# Nanobody contacts on the sheet face of a Nostoc DUF3850 protein

The site on this DUF3850 domain-containing protein from Nostoc sp. poses a problem of mixed chemistry. Its strands place hydrophobic side chains beside lysines and acidic residues, so a binder has to cover nonpolar surface without stranding the neighbouring charges. All structures and outcomes here are computed, and none has been confirmed by experiment.

Target sequence: MITTTIHTLKTVEPYFSQVREKKKTFEIRRDDRYYKVGDILKLLKYDARQQKFSGDEVLAEVTHILDNYPALEYGYVVLSIKLLE

Starting nanobody, 122 residues: QVQLQESGGGLVQAGGSLRLSCAVSGSFSRIINMGWYRQAPGKQREFVASILSSGRTIYRDSVKGRFTISRDNAKNTVYLQMNSLKPEDTAVYYCNANLEDPSNPDETYDYWGQGTQVTVSS

This is the structural model for those sequences.
């Protein structure tokens, strides 16, 4: 099994479109994946109503991590992202 | 059960070309996406190119204009045409896919090939 720095994450609307359109340049996630700067987020568009993946995706690189910030619930991080266009 | 098999790697001089192939076999209903990643010794794996079910393509900036990803849906095969190769393209290239399982369509996993070595000499 190949060790990977790629994190595949379900992403629903409206957040998926906001990221694709570069309106949302961050992700807030529970750090159960041990994110690092330089990691790749593979955001797969998930249709929650149909309970299936639509086949669309956005790829982004993690450029900065905000962790241990007082206003964040413990265990959460904010990931700054840059789209891999 | 599911297998991704890369081929087409090798040794080539700078400026040369190679064409990688990746065939998907096993039990699945459809391919959600396919892509290529690469890893040089001592470095993290990095994104190279992806092709989505819609046909939309995504490239790492450093390969745009030199690499072309394409797909043959009848063969469940993705290709990476690599032109104008540079020593910095030297890496093991891994095929990646997300597949839809008809018995569990709300989950998917990353499937990886075993990798194929590309070596570009100066």
């Amino acid at each position: 099994m190949i060790t990977t720095t790629i994190h595949t994450l379900k992403t629903v609307e409206p957040y998926f479109s906001q990221v694709r359109e570069k309106k949302k340049t961050f992700e807030i996630r529970r750090d159960d994946r041990y994110y690092k700067v330089g990691d790749i987020l593979k955001l797969l568009k998930y249709d929650a109503r149909q309970q299936k993946f639509s086949g669309d995706e956005v790829l982004a690189e993690v450029t900065h991590i905000l962790d241990n910030y007082p206003a964040l619930e413990y265990g959460y991080v904010v990931l700054s992202i840059k789209l891999l266009e | 059960q599911v297998q991704l098999q890369e081929s087409g790697g090798g040794l080539v001089q700078a400026g040369g070309s190679l064409r990688l192939s990746c065939a998907v076999s096993g039990s699945f209903s459809r391919i959600i996406n396919m892509g290529w990643y690469r890893q040089a010794p001592g470095k993290q794996r990095e994104f190279v190119a992806s092709i989505l079910s819609s046909g939309r393509t995504i490239y790492r900036d450093s390969v745009k204009g030199r690499f072309t990803i394409s797909r043959d849906n009848a063969k469940n095969t993705v290709y990476l045409q690599m032109n104008s190769l540079k020593p910095e393209d030297t890496a093991v290239y891994y095929c990646n896919a997300n597949l839809e399982d008809p018995s569990n369509p709300d989950e998917t996993y990353d499937y990886w090939g075993q990798g194929t070595q590309v070596t570009v000499s100066s």

Numbering is sequential along each chain, without an antibody scheme. Mutations are always in the binder, and target residues are labelled as such. Each step modifies the reference, the best design so far, and is compared with it.

## CDR1 and CDR3 around target F53

Step 1 makes E107->Y in CDR3, where the glutamate only grazes target K10 and F53. The variant looks like a far worse binder in prediction. It has no reliable pose, so the contacts offer no explanation.

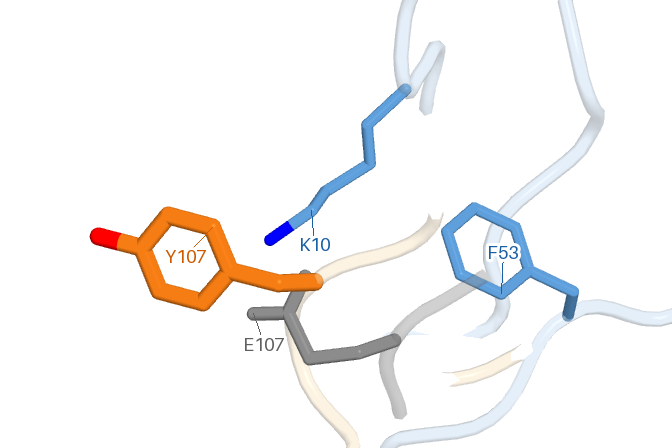
E107->Y beside target K10 and F53, with the old side chain gray, the new one orange and target residues blue. Dashes in these pictures mark polar contacts in a single prediction; only those that persist from model to model count as bonds in the text.

Step 2 combines R30->K and E100->Q. R30 hydrogen-bonds to the backbone of target F53 and lies near the like-charged target K52, which E100 brushes. The pair makes predicted binding much weaker, and the model cannot place the binder with confidence. Lysine may not reproduce arginine's hydrogen bond, though either mutation could be responsible.

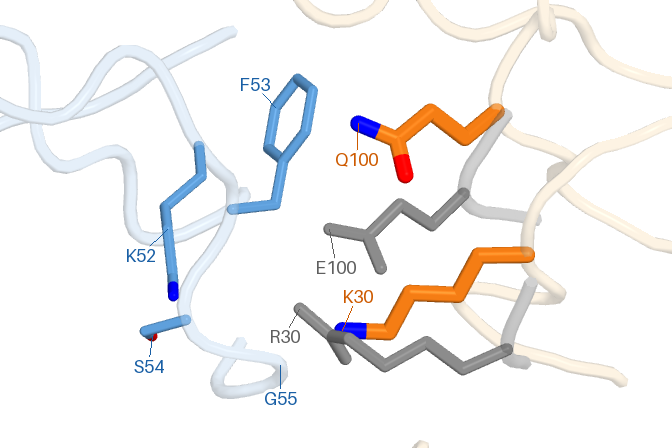
R30->K and E100->Q with target K52, F53, S54 and G55.

Step 3 pairs P105->R with D110->V. P105 skims target Q51, K52 and F53, while D110 hydrogen-bonds to target T8 and forms a salt bridge with target K42. Here is what the pair does: it sharply lowers predicted affinity. No dependable pose emerges. Valine can make neither of aspartate's polar contacts, a plausible cost alongside adding arginine near a lysine.

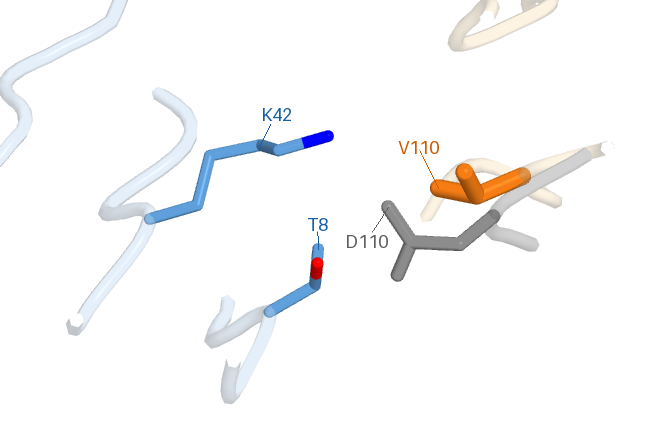
D110->V, laid onto the earlier design's pose, with target T8 and K42.

Step 4 makes I32->L in CDR1, at a residue resting against target F53. This variant looks like a better binder in the model and becomes the reference. Leucine covers the same ring, and the backbone of framework R45 gains a hydrogen bond to target T4. Moving the side-chain branch outward may let the whole domain seat more comfortably.

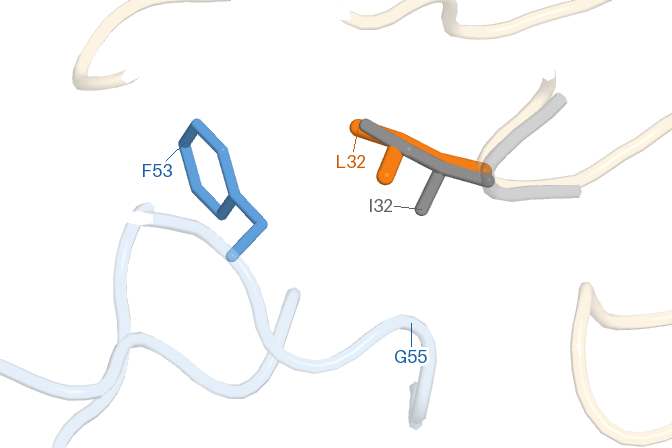
I32->L with target F53 and G55.

Step 5 makes E107->R, replacing a glutamate that now forms a salt bridge with target K10. The mutation makes predicted binding weaker. Arginine merely brushes target F53. Binder N98 loses target K42 and L44, and E100 loses its salt bridge to target K52, although N33 and Q39 gain hydrogen bonds. The cost may lie in this wider rearrangement as much as in the charge reversal.

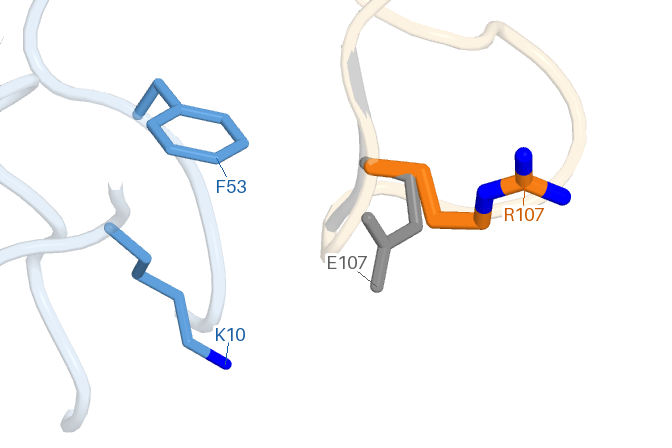
E107->R with target K10 and F53.

## The central strands and the flanking loops

Step 6 combines R56->Q and N98->I. Binder R56 pairs with target D56 near the like-charged target R20, and N98 hydrogen-bonds to target K42 while lying against target L44. Together they lower predicted affinity steeply, leaving no trustworthy pose. Isoleucine might suit the leucine but offers the lysine no partner, and glutamine gives up a salt bridge.

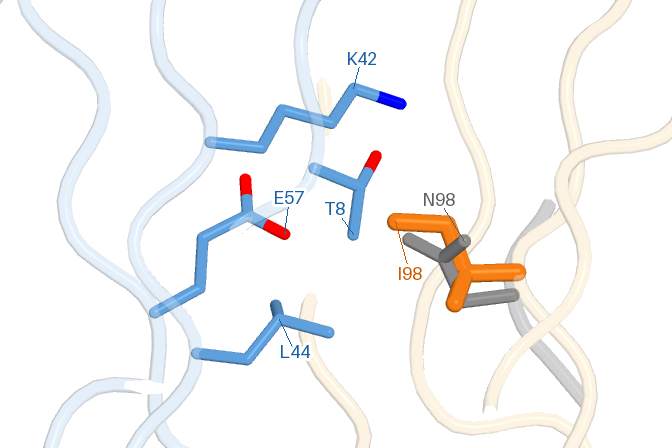
N98->I with target T8, K42, L44 and E57.

Step 7 makes L52->P and D106->G. L52 in CDR2 lies against target D56 and E57, while D106 contacts target Y46 and bonds through its backbone to target K10. The variant looks like a better binder in prediction, and both mutations carry forward.

Proline keeps leucine's contacts, and glycine keeps the backbone bond. Binder S53 gains a main-chain hydrogen bond with target G55, and framework Q44 and R45 add contacts to target I2 and T4. The salt bridges from binder R56 and E100 disappear, as does the like-charge approach of R30 to target K52. Better loop shape may outweigh the lost ion pairs, but the two mutations cannot be separated.

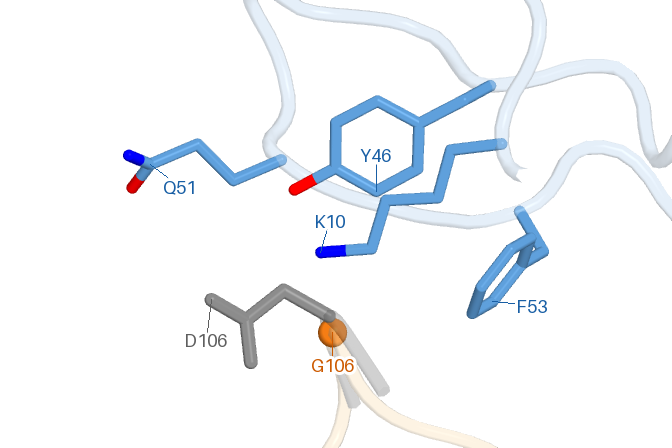
D106->G with target K10, Y46, Q51 and F53.

Step 8 pairs S50->D with G106->M. S50 hydrogen-bonds to target E57, and the G106 backbone to target K10. These mutations make predicted binding far weaker. Methionine retains the backbone bond and reaches target Q51, while aspartate touches target L59 and puts its negative charge beside target E57. Binder R45 and S54 also lose contacts. Repulsion in place of a hydrogen bond is a likely contributor.

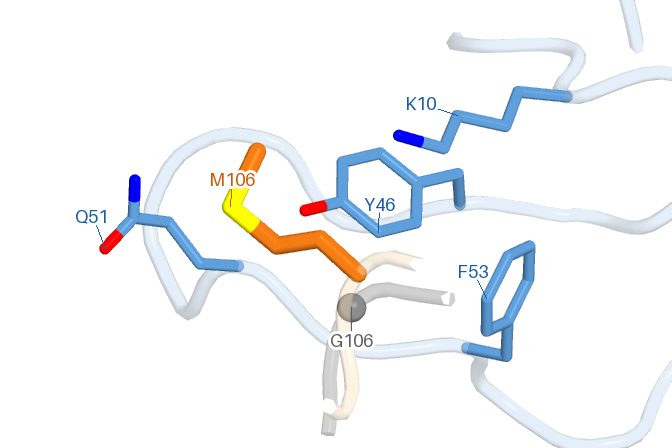
G106->M with target K10, Y46, Q51 and F53.

Step 9 combines N33->D and I58->W. N33 hydrogen-bonds to target K42 and E57, and I58 lies across target E57, L59, L84 and E85. The effect on predicted affinity is a large drop, with no credible pose. An acid may again be unwelcome near target E57, or tryptophan may be too bulky.

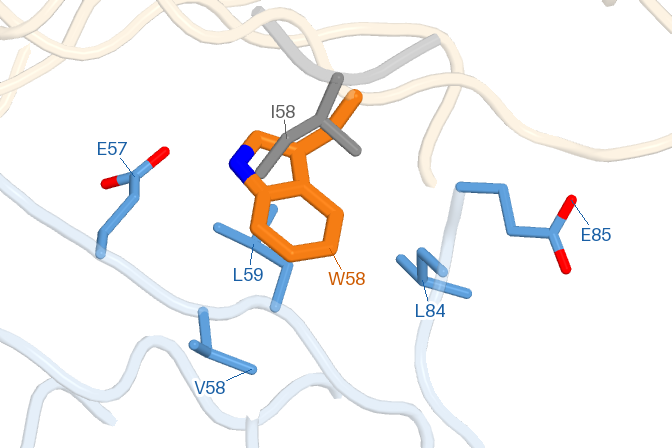
I58->W with target E57, V58, L59, L84 and E85.

Step 10 makes T108->V, at a threonine touching target F53. The modelled variant looks like neither a better nor a worse binder, so the reference stands. Valine adds contact with target L44, while binder Q44 loses target I2. The similarly shaped side chains seem interchangeable, suggesting the hydroxyl matters little.

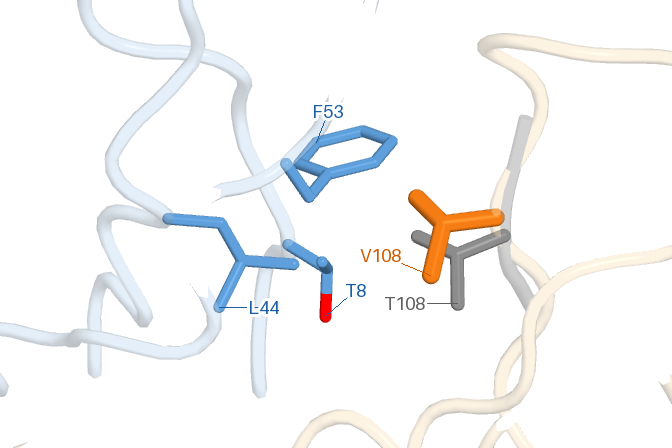
T108->V with target T8, L44 and F53.

Step 11 makes R30->E and N98->Y. R30 bonds to the backbone of target F53, and N98 engages target K42 and L44. The pair makes predicted binding much weaker, and the pose becomes uncertain. Glutamate cannot donate arginine's hydrogen bond, and tyrosine may crowd a spot that fits a small amide.

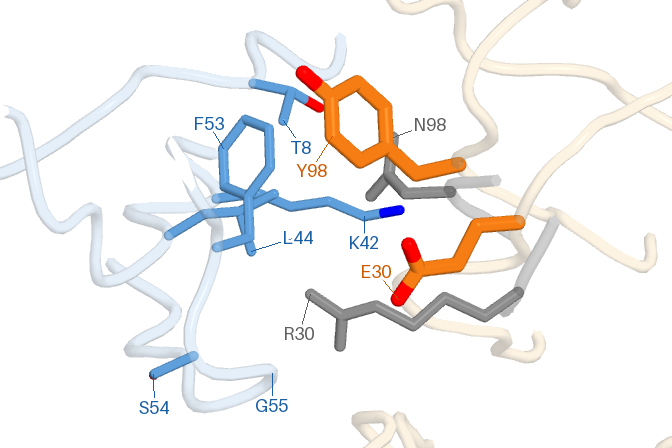
N98->Y and R30->E with target T8, K42, L44, F53, S54 and G55.

Step 12 pairs N33->S with I58->L, revisiting the asparagine between target K42 and E57 and the isoleucine spanning target E57, L59, L84 and E85. Here is the result: predicted affinity falls. Serine bonds only to target E57, leucine keeps only target L59, and binder R45 and S54 lose hydrogen bonds. Serine may be too short to serve both charged residues.

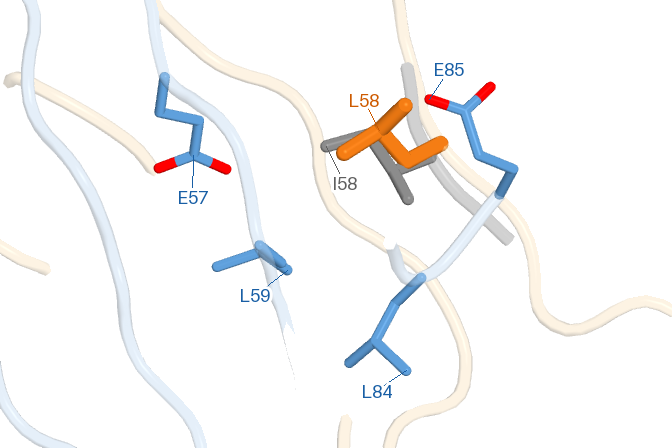
I58->L with target E57, L59, L84 and E85.

Step 13 tries E107->R on the current reference, where the glutamate still pairs with target K10. This time the variant looks about as good as the reference in prediction, and it is not kept. Arginine again only grazes target F53, but no other contacts shift. The salt bridge therefore seems dispensable here, and the cost in step 5 probably depends on the surrounding loops.

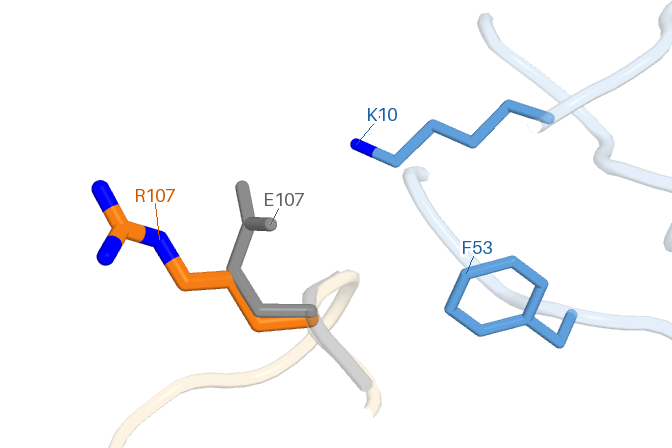
E107->R near target K10 and F53.

## CDR2 along target G55 to L59

Step 14 combines I58->L and Y59->W. I58 covers the patch around target L59, while Y59 has only slight contact with target E85. The pair makes predicted binding essentially no different, and the reference stays. Leucine contacts target E57, V58 and L59, tryptophan skims target L84 and E85, and binder S54 loses a main-chain bond to target D56. Leucine's apparent tolerance points toward N33->S as the trouble in step 12, without proving it.

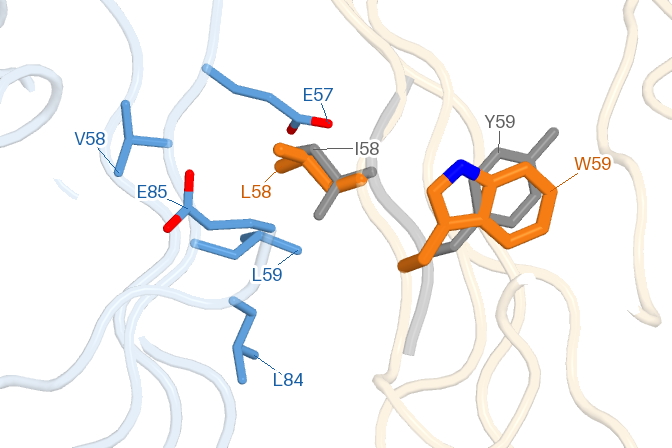
I58->L and Y59->W with target E57, V58, L59, L84 and E85.

Step 15 makes P52->N and D110->N. P52 sits against target D56 and E57, and D110 holds target T8 and K42. The mutations lower predicted affinity substantially. N52 bonds to the backbone of target G55, but binder S53 and S54 lose their main-chain bonds to it. N110 scarcely reaches either former partner, although N98 picks up target T8. Both the lost charge and a looser CDR2 could contribute.

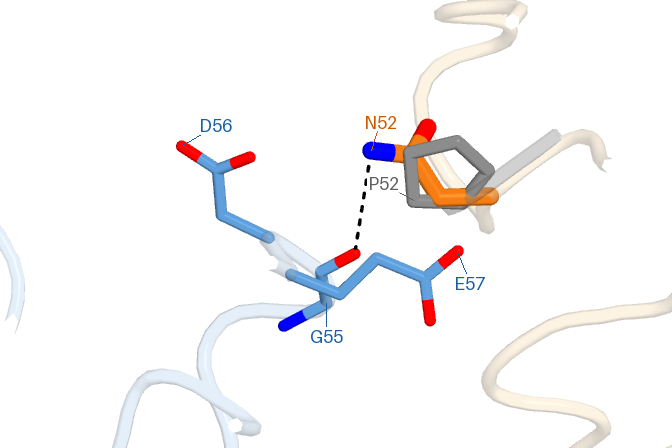
P52->N with target G55, D56 and E57.

Step 16 makes P52->I alone, at the same contact with target D56 and E57. The variant looks like a worse binder in the model. Isoleucine touches both residues, and binder R30 and R56 gain polar contacts, yet S53 and S54 again let go of target G55. As both replacements have this effect, proline probably helps by shaping CDR2 for backbone pairing.

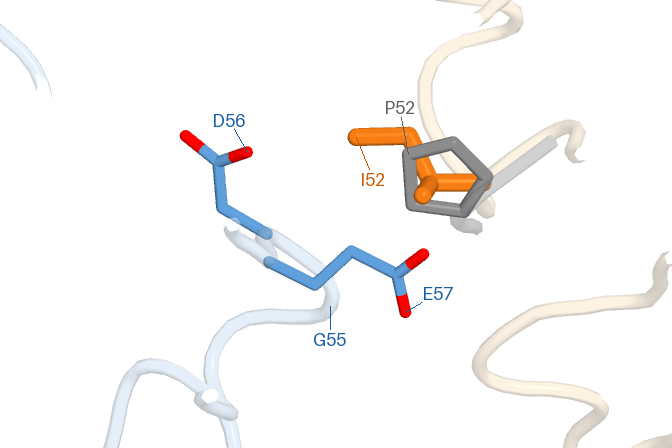
P52->I with target G55, D56 and E57.

Step 17 combines G55->D and E100->V. Binder G55 hardly contacts target D56, and E100 now rests on target F53. The pair makes predicted binding stronger and becomes the reference.

D55 forms a salt bridge with target R20 and a hydrogen bond to the backbone of target E57, despite lying against the like-charged target D56. V100 makes no lasting contact. Binder S53 releases target G55, while binder S54 trades its bond to target D56 for one to the backbone of target S54. The new aspartate contacts are a plausible source of the gain, though neither mutation is tested alone.

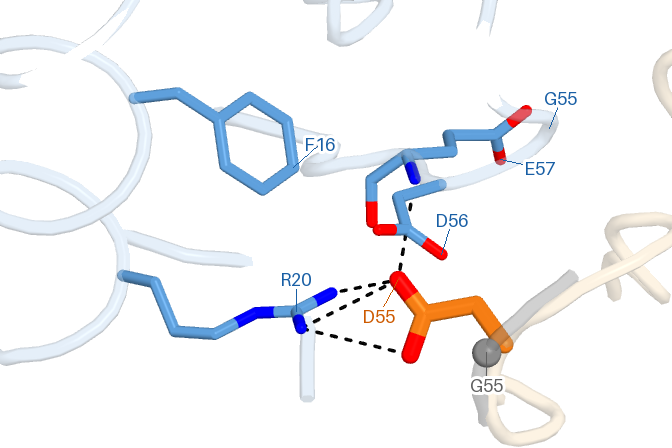
G55->D with target F16, R20, G55, D56 and E57.

## What this target wants

The best design carries I32->L, L52->P, G55->D, E100->V and D106->G. It is predicted to bind far better than the start, with a confidently modelled interface.

Final sequence: QVQLQESGGGLVQAGGSLRLSCAVSGSFSRILNMGWYRQAPGKQREFVASIPSSDRTIYRDSVKGRFTISRDNAKNTVYLQMNSLKPEDTAVYYCNANLVDPSNPGETYDYWGQGTQVTVSS

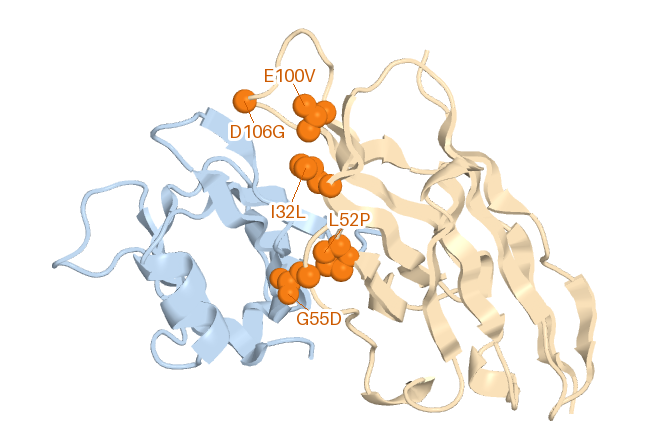
The final complex, with the target pale blue, the binder pale orange and side chains that differ from the start as orange spheres.

The predictions favor a polar centre: binder N33 and S50 bonding to target E57, N96 and N98 to target K42, and D110 to target K42 and T8. Around it they favor nonpolar cover, with leucine at binder 32 on target F53, isoleucine or leucine at 58 on target L59, and the unmutated framework Y37, W112 and F47 on target I6 and L59.

In the loops, they favor proline at binder 52, arginine at 30 for the target F53 backbone, and probably aspartate at 55 facing target R20. Glycine suffices at 106, where the backbone makes the contact. Position 108 accepts threonine or valine, while 107 tolerates arginine in only one of two backgrounds.

The predictions argue against acids at binder 33 or 50, hydrophobic or bulky replacements at 98, tryptophan at 58 and removing the charge at 110. Each of these warnings comes from paired mutations and remains tentative, whereas the preferences for leucine over isoleucine at 32 and proline over isoleucine at 52 rest on single changes.